# Mutating a minibinder against PaaC

The target is phenylacetate-CoA oxygenase subunit PaaC from Bacteroidota.

Target sequence: MKKDLYNFAIRMGDTSWILSHRLCELCSYGPFLEEDLAMTNIGLDHIGQSEEWLKYAAELSDENIDADFLAYRRKEKEYRNVQLVEFPNEDFAYVVVRQFFMDVYNYLLYSKLTNSKDTTFAAIAQKSLKEVRYHLRHSSNWMVRLGDGTSESHERLQNAVNDLWFYTGDLFVMPESEQNLAKDGIIPDLAGLESDWNKMVMEVFNEAGMQKPEYEVLASGSFDGQHTEYMGFMLCEFQYLPNMLQDAKW

Starting binder sequence: MRRLRDFFRREGMPNFRMFRLFLRDFLDFLRENRDADDEEFERAFDDFLDEMEDRFRDEYRRHLGR

Predicted structure:
Amino acid sequence: MKKDLYNFAIRMGDTSWILSHRLCELCSYGPFLEEDLAMTNIGLDHIGQSEEWLKYAAELSDENIDADFLAYRRKEKEYRNVQLVEFPNEDFAYVVVRQFFMDVYNYLLYSKLTNSKDTTFAAIAQKSLKEVRYHLRHSSNWMVRLGDGTSESHERLQNAVNDLWFYTGDLFVMPESEQNLAKDGIIPDLAGLESDWNKMVMEVFNEAGMQKPEYEVLASGSFDGQHTEYMGFMLCEFQYLPNMLQDAKW
Amino acid sequence: MRRLRDFFRREGMPNFRMFRLFLRDFLDFLRENRDADDEEFERAFDDFLDEMEDRFRDEYRRHLGR
């Protein structure tokens, strides 16, 4: 139970943590100043969500650690974020599609988590759900704007959909620890969210003029610490100084 | 001219407090410069990054000196 709660809190905290870094890479590259403002605010929301999840994970640990240690001091194989959030910001269409896929997932997940039998999970979800609703509205609107825009914006959006779809399967795979939490009413059945996620995504795709790509096999393995080639580069960027100071007196 | 990505690569974000500090100051920067033309914005952004670099060094010294 306590270890299962820790593992899920880590998954949630790491996912928002890595996504926040991708969002903040775009603070000066958005198509408009108002988009830089929006992405920065969405990034701050994810930083806050990550900190709440990682604070709880640290409390559930029997070790003398805190949220900052979990965010900055673990090795790549110890992170449990979904692989989708690791994908680089190739252009604005990739940012929009990645965010949209995550926003639909988070909306469905946090909506269910508000009723968790773990009171801390429920409290985090209740606080976060309002943010996620706004994130989803924002990313959904951009999907349609780019899809209905120029032929170039449409093509770029379709390329991003084609590349990122591979990583969406990872969202719904449940290890035994999460299956246990679902049986106990602590988290929803993540595999059960997939049908509603596809329905919501296809509604936006239809409006945006996007075609669902065909894959026989989708990515998985984040629950085992398997990551894309991009994760190592991200960790080098934000762990360099903290890891150099690991043994320093505070 | 230094990019935001190069800043993150060089300085890092060693804890949640410093990451929030950066983003909140960046929000203020964006609001203060919403009417700047491209050249004005680039100069202000370079100045902003130089200021944040100095603040991060000060925070690191304070953190290490505890």

Every structure and effect below comes from computational prediction, and no binding was measured.

## 1. F8K + L27Y

The starting binder is the first incumbent, meaning the best design so far. Its F8 touches target C24, and its L27 lies against target L37, T40 and N41. Predicted affinity is essentially unchanged, so the incumbent stays. Both new side chains keep the same partners, suggesting some latitude at each position.

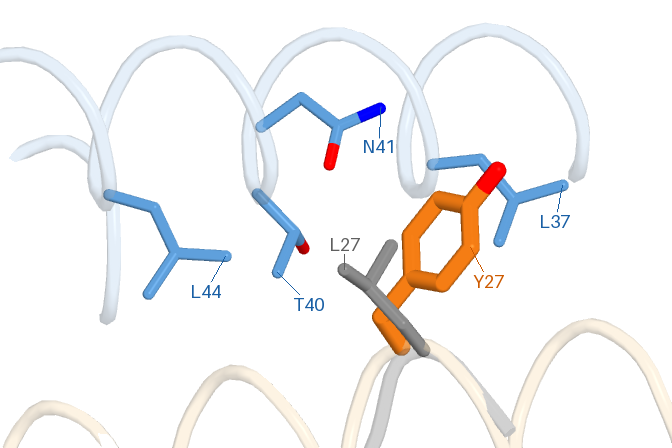
L27Y beside target L37, T40, N41 and L44, with the old side chain gray, the new one orange and target residues blue. In every panel, a dashed line is a polar contact in that particular model; only those that persist from model to model count as bonds in the text.

## 2. F8L + E11K

Binder F8 rests on target C24, while E11 grazes target L241. Computed binding holds level, and neither mutation is kept. L8 has no lasting partner and K11 remains peripheral, so the contact made by F8 appears dispensable.

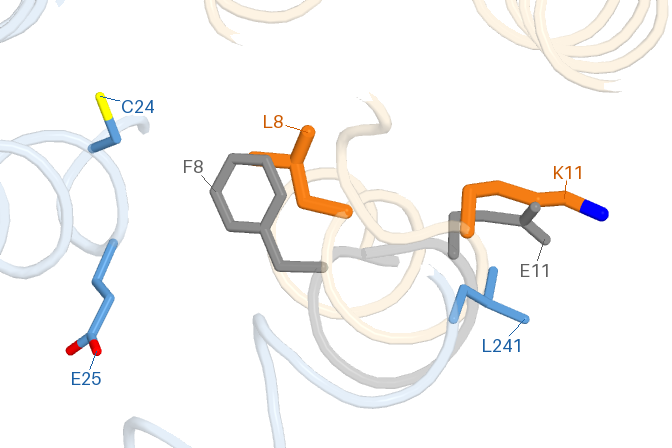
F8L + E11K with target C24, E25 and L241.

## 3. N15Y + L64I

Binder N15, in a loop, touches target D68 and hydrogen-bonds through the backbone to target Y72. Binder L64 meets target L245. The modelled interface deteriorates, and the incumbent stands. The mutant has no reliable placement on the target, leaving no contacts to show which mutation is responsible.

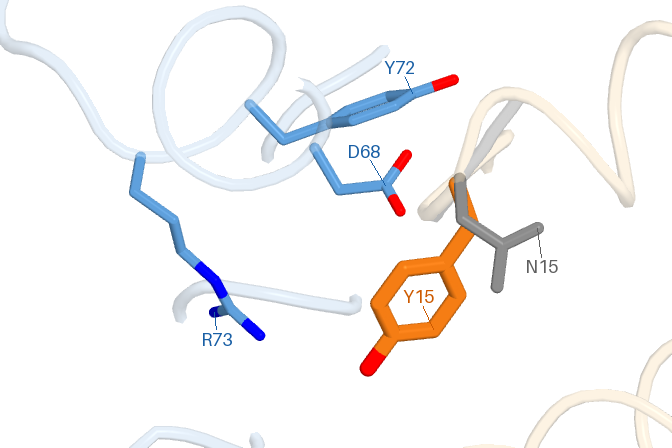
N15Y near target D68, Y72 and R73.

## 4. F16L + L27D

Binder F16 sits among target W17, I47, S50, E51, L54, A67, D68 and A71, with a backbone hydrogen bond to D68. Binder L27 covers target L37, T40 and N41. Predicted affinity decreases sharply, and the mutant is dropped. Its binding mode is uncertain. Leucine may underfill the F16 pocket, and aspartate may bring charge onto a partly nonpolar patch.

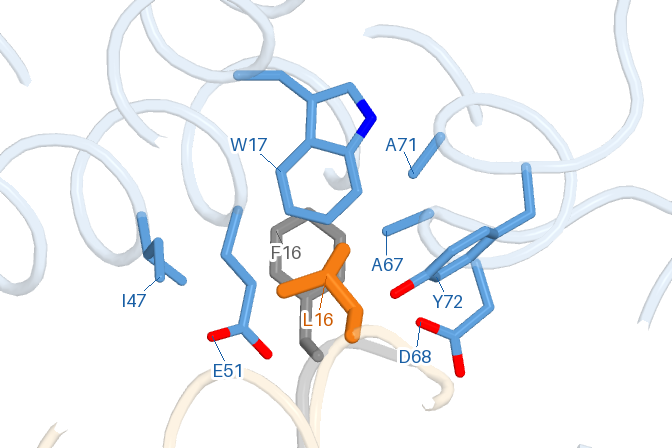
F16L amid target W17, I47, E51, D68 and A71.

## 5. M13V + F16R

Binder M13 contacts target Y72 and makes a backbone hydrogen bond to it, while F16 fills the pocket by target W17 and I47. Computed binding goes down steeply, so neither is retained. No dependable complex emerges. Burying arginine is plausibly costly despite the acids nearby, though valine may also disturb the loop.

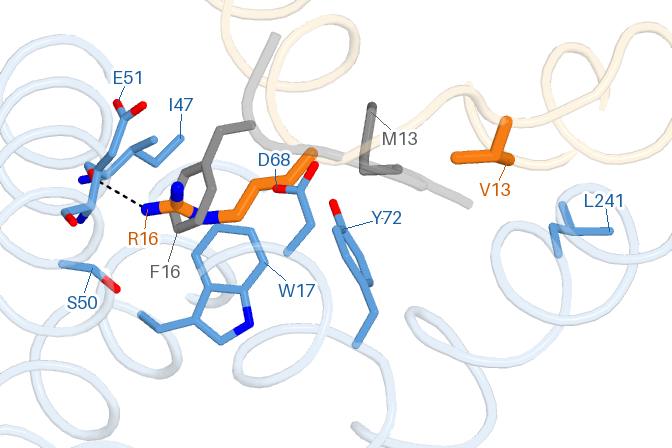
M13V + F16R with target W17, I47, E51, D68 and Y72.

## 6. F8N + F26Y

Binder F8 and F26 touch target C24 and C27, respectively. The modelled interface improves, and this mutant becomes the incumbent. Y26 keeps C27, adds target T40 and hydrogen-bonds to target D36, whereas N8 only brushes target E237. The added hydroxyl is the likelier source of the gain, since it reaches a carboxylate without sacrificing ring packing, but the two mutations are not separated.

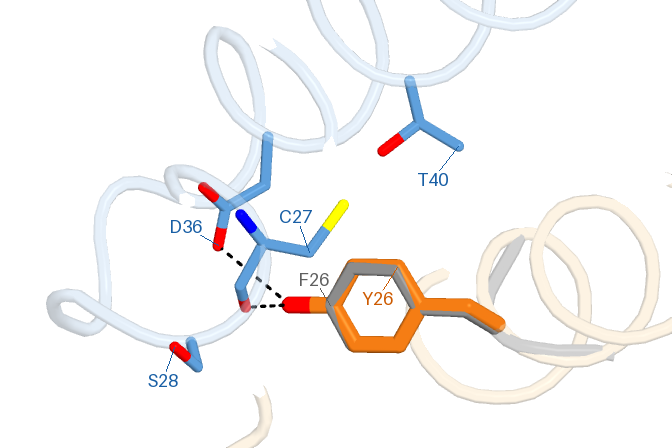
F26Y beside target C27, S28, D36 and T40.

## 7. N15G + Y26F

Binder N15 touches target D68. Binder Y26 lies on target C27 and T40 and hydrogen-bonds to D36. This pair is predicted to destabilize the complex greatly and is discarded. The binder shifts, with F26 retaining only C27 and G15 skimming target D68 and Y72. Losing the hydroxyl probably matters, and glycine may also loosen the loop leading into F16.

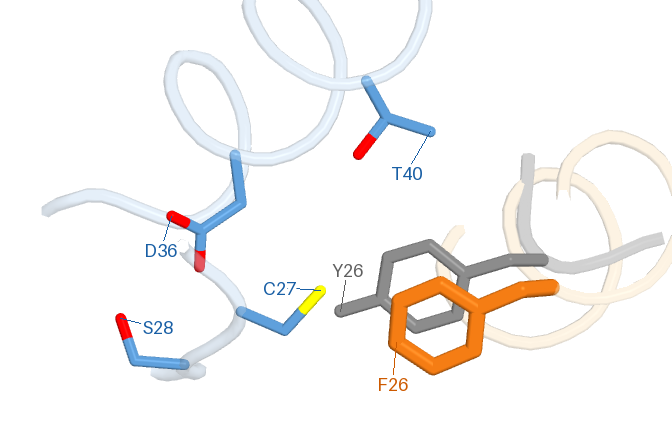
Y26F with target C27, S28, D36 and T40.

## 8. N8F + L27F

Binder N8 is at the fringe of target E237, and L27 contacts target L37, T40, N41 and L44. Predicted affinity decreases markedly, leaving the incumbent in place. The model cannot settle on a pose. The cause is unclear: the starting binder had F8, and mutant 1 accommodated an aromatic ring at 27, although both preceded Y26.

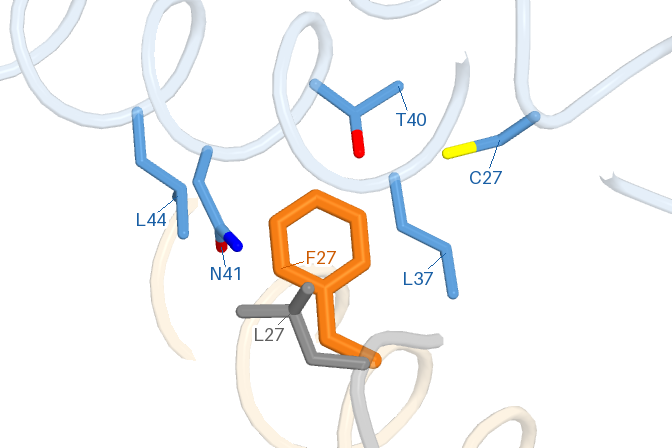
L27F near target L37, T40, N41 and L44.

## 9. R3Q + R9E

In the incumbent, binder R3 has no persistent partner, while R9 forms a salt bridge with target E237. Computed binding goes down, and the pair is set aside. Q3 just reaches target S28, and E9 puts a negative charge beside E237. Exchanging attraction for repulsion is the likely cost.

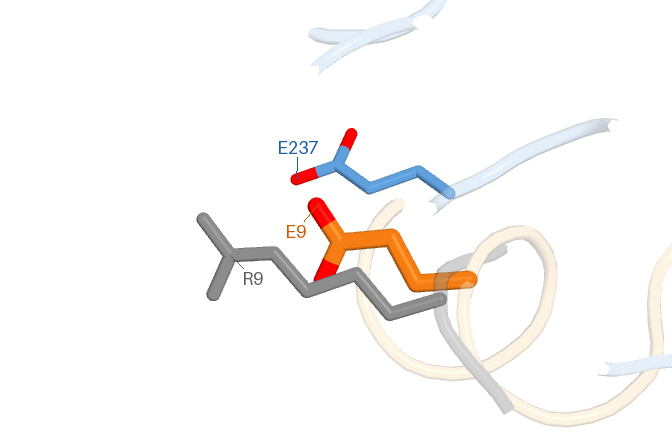
R9E next to target E237.

## 10. R3D + L4V

Binder R3 lacks a steady contact, and L4 lies against target C24 and C27. Predicted affinity increases substantially, making this the new incumbent. D3 rests against target Y29 and hydrogen-bonds to it, while V4 touches target C24 and E25. Binder R5 gains packing with target E25, and M13 with target H21 and Y72, though its backbone bond to Y72 is lost. The shorter side chains may together seat the first helix better.

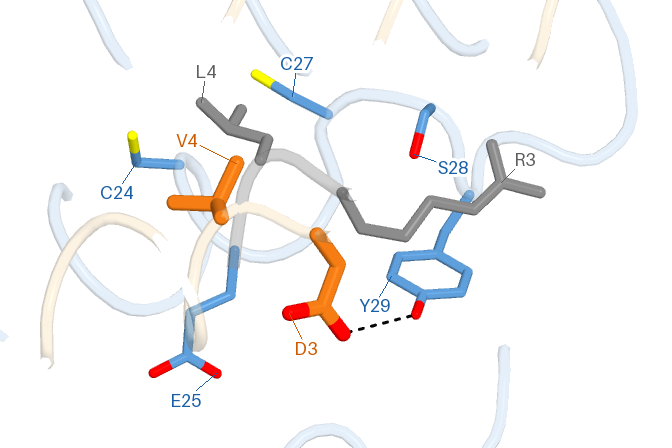
R3D + L4V with target C24, E25, C27, S28 and Y29.

## 11. F16S + R24F

Binder F16 occupies the pocket lined by target W17, I47 and A71, and R24 touches target L44. The modelled interface deteriorates severely, so the incumbent remains. No trustworthy pose is found. Serine would leave the pocket largely empty, a sufficient explanation in principle, though R24F may contribute.

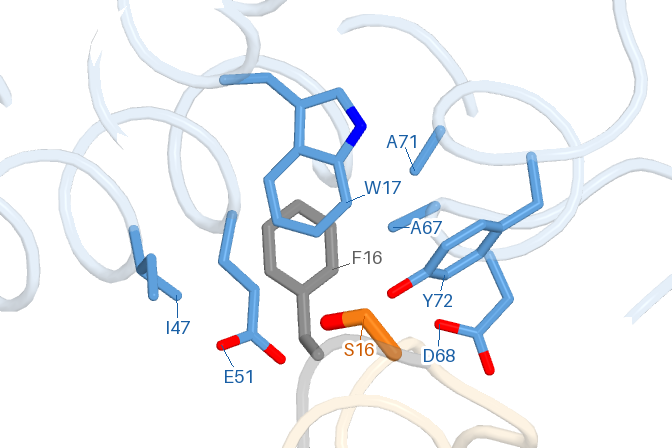
F16S amid target W17, I47, E51, D68 and A71.

## 12. N15L + Y60K

Binder N15 contacts target D68, while Y60, on the third helix, lies against target L241, P242, L245 and W250. Computed binding goes down a long way, and both mutations are rejected. The binder's position is unresolved. Lysine seems a poor substitute for a ring on this hydrophobic patch, and leucine cannot offer the polar interactions of asparagine.

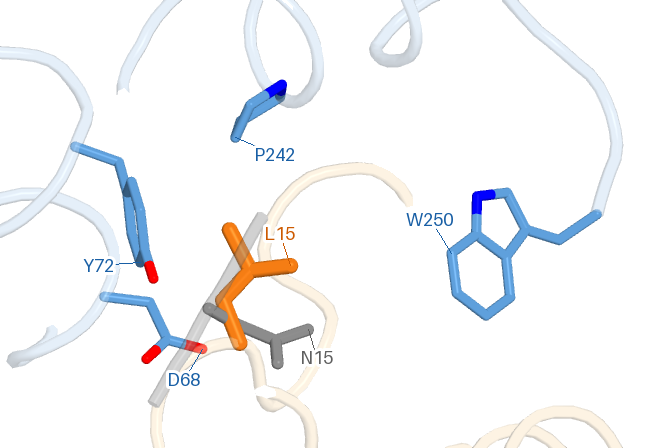
N15L with target D68, Y72, P242 and W250.

## 13. R9K + G12W

Binder R9 pairs with target E237, and loop residue G12 grazes target E237 and F238. The mutations are predicted to destabilize the complex strongly and are not kept. K9 preserves the salt bridge, but W12 finds no stable partner. Binder R5 loses its own bridge to E237, and M13 loses target H21. A bulky residue may distort a turn that suits glycine.

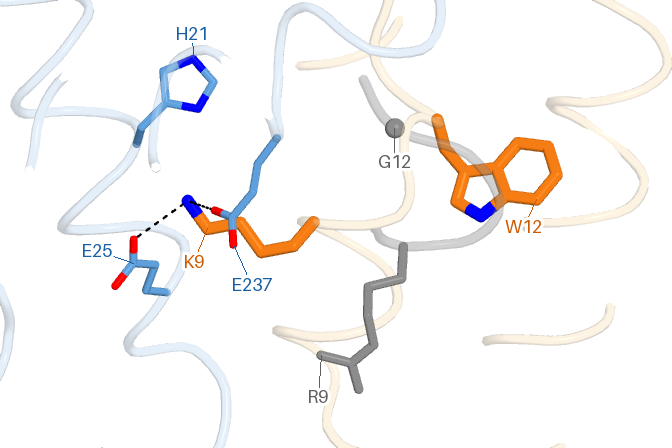
R9K + G12W near target H21, E25 and E237, with the old binder overlaid on the new pose.

## 14. N15G + F16H

Binder N15 touches target D68, beside the pocket that holds F16. Predicted affinity decreases heavily, and the incumbent is retained. There is no convincing docked structure. Histidine is aromatic but smaller and more polar, so it may suit the pocket poorly. However, N15G was also in mutant 7 and could share the blame.

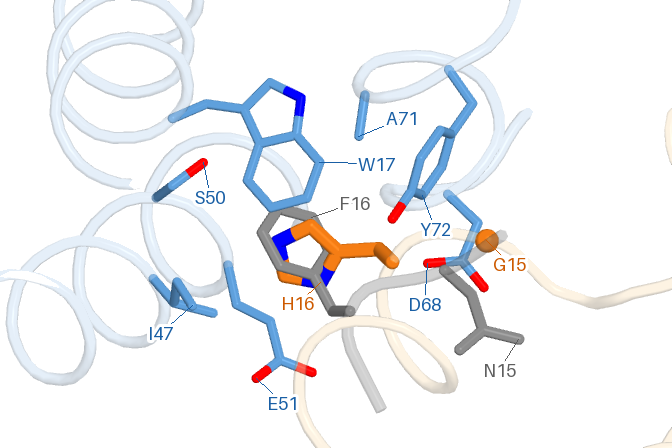
N15G + F16H with target W17, I47, E51, D68 and Y72.

## 15. F22V + R66K

Binder F22 rests on target C24, and the terminal R66 lightly touches target K249. Computed binding goes down sharply, so neither carries forward. Both new residues lack lasting contacts, and the binder shifts, pulling V4 off target C24 and E25. The F22 ring probably helps brace this region, making it a likelier cause than the conservative terminal change.

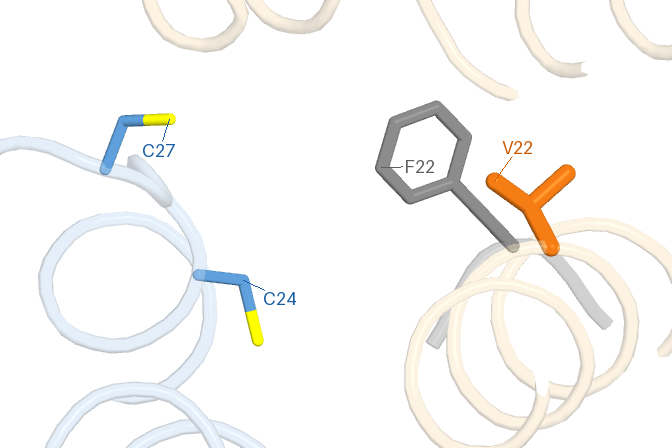
F22V beside target C24 and C27.

## 16. N8Y + D38P

Binder N8 now lies against target E237, while D38, in the third helix, has no regular target contact. The pair is predicted to stabilize the complex, and the mutant takes over as incumbent. Y8 hydrogen-bonds to target H21 and packs against both H21 and F238. Tyrosine plausibly supplies a polar interaction and aromatic packing together. P38 stays off the interface, though it could act through the binder's fold.

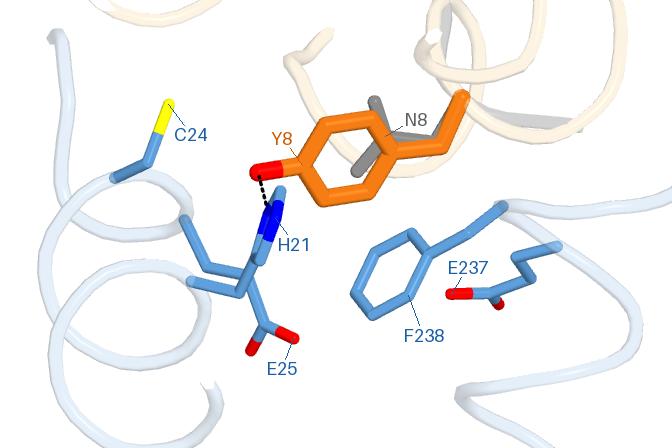
N8Y with target H21, C24, E25, E237 and F238.

## 17. N15Y + Y26V

Binder N15 touches target D68. Binder Y26 contacts target C27, D36 and T40, hydrogen-bonding to D36 and the backbone of S28. The modelled interface deteriorates greatly, and the incumbent holds. Y15 still meets D68, but V26 keeps only C27, and binder D3 loses target Y29. Losing the tyrosine at 26 is the likely cause, although N15Y also accompanied the decline in mutant 3.

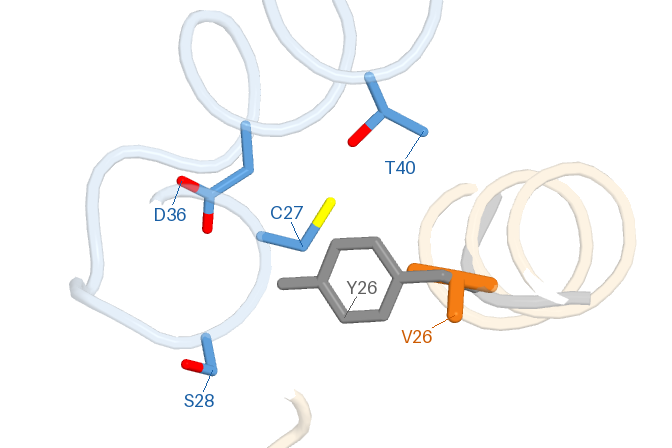
Y26V beside target C27, S28, D36 and T40.

## The final design

Mutant 16 is the best overall, carrying R3D + L4V + F8Y + F26Y + D38P relative to the start. Its predicted binding is far better than the starting binder's, and its interface is modelled with confidence.

Final sequence: MRDVRDFYRREGMPNFRMFRLFLRDYLDFLRENRDADPEEFERAFDDFLDEMEDRFRDEYRRHLGR

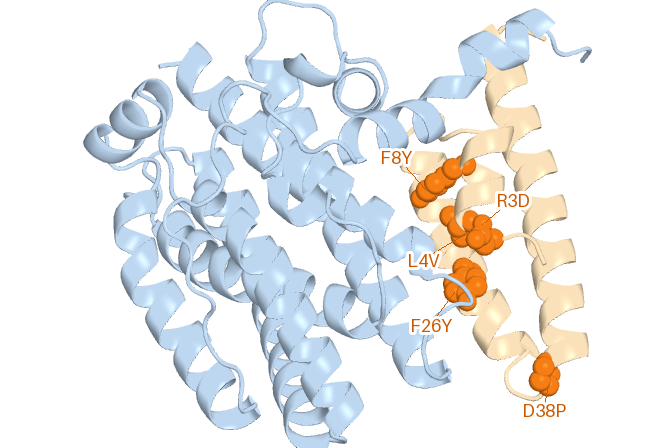
The whole final complex, with the target pale blue, the binder pale orange and side chains differing from the start as orange spheres.

## What this target wants

Because every mutant combines two mutations, preferences at single positions are inferences. The predictions favor a hydrophobic core on the binder's second helix: F16 in the pocket by target W17 and I47, F19 and F22 around target C24, and leucines at 23, 27 and 30 along the target helix running from L33 to I47. On the third helix, Y60 and L64 cover the nonpolar patch around target L241 and L245.

Around that core, they favor binder tyrosines that both pack and hydrogen-bond, with Y26 reaching target D36 and S28, and Y8 reaching target H21. Binder D3 with a compact V4 suits the region from target C24 to Y29. Positive side chains at binder positions 5 and 9 complement target E237, as R20 does target E51.

The predictions argue against smaller or more polar replacements for binder F16, shrinking F22, removing the Y26 hydroxyl, an acid at 9 or 27, and lysine at 60. The binder's loop is also best left with G12 and N15, since every mutant that altered either lowered computed binding.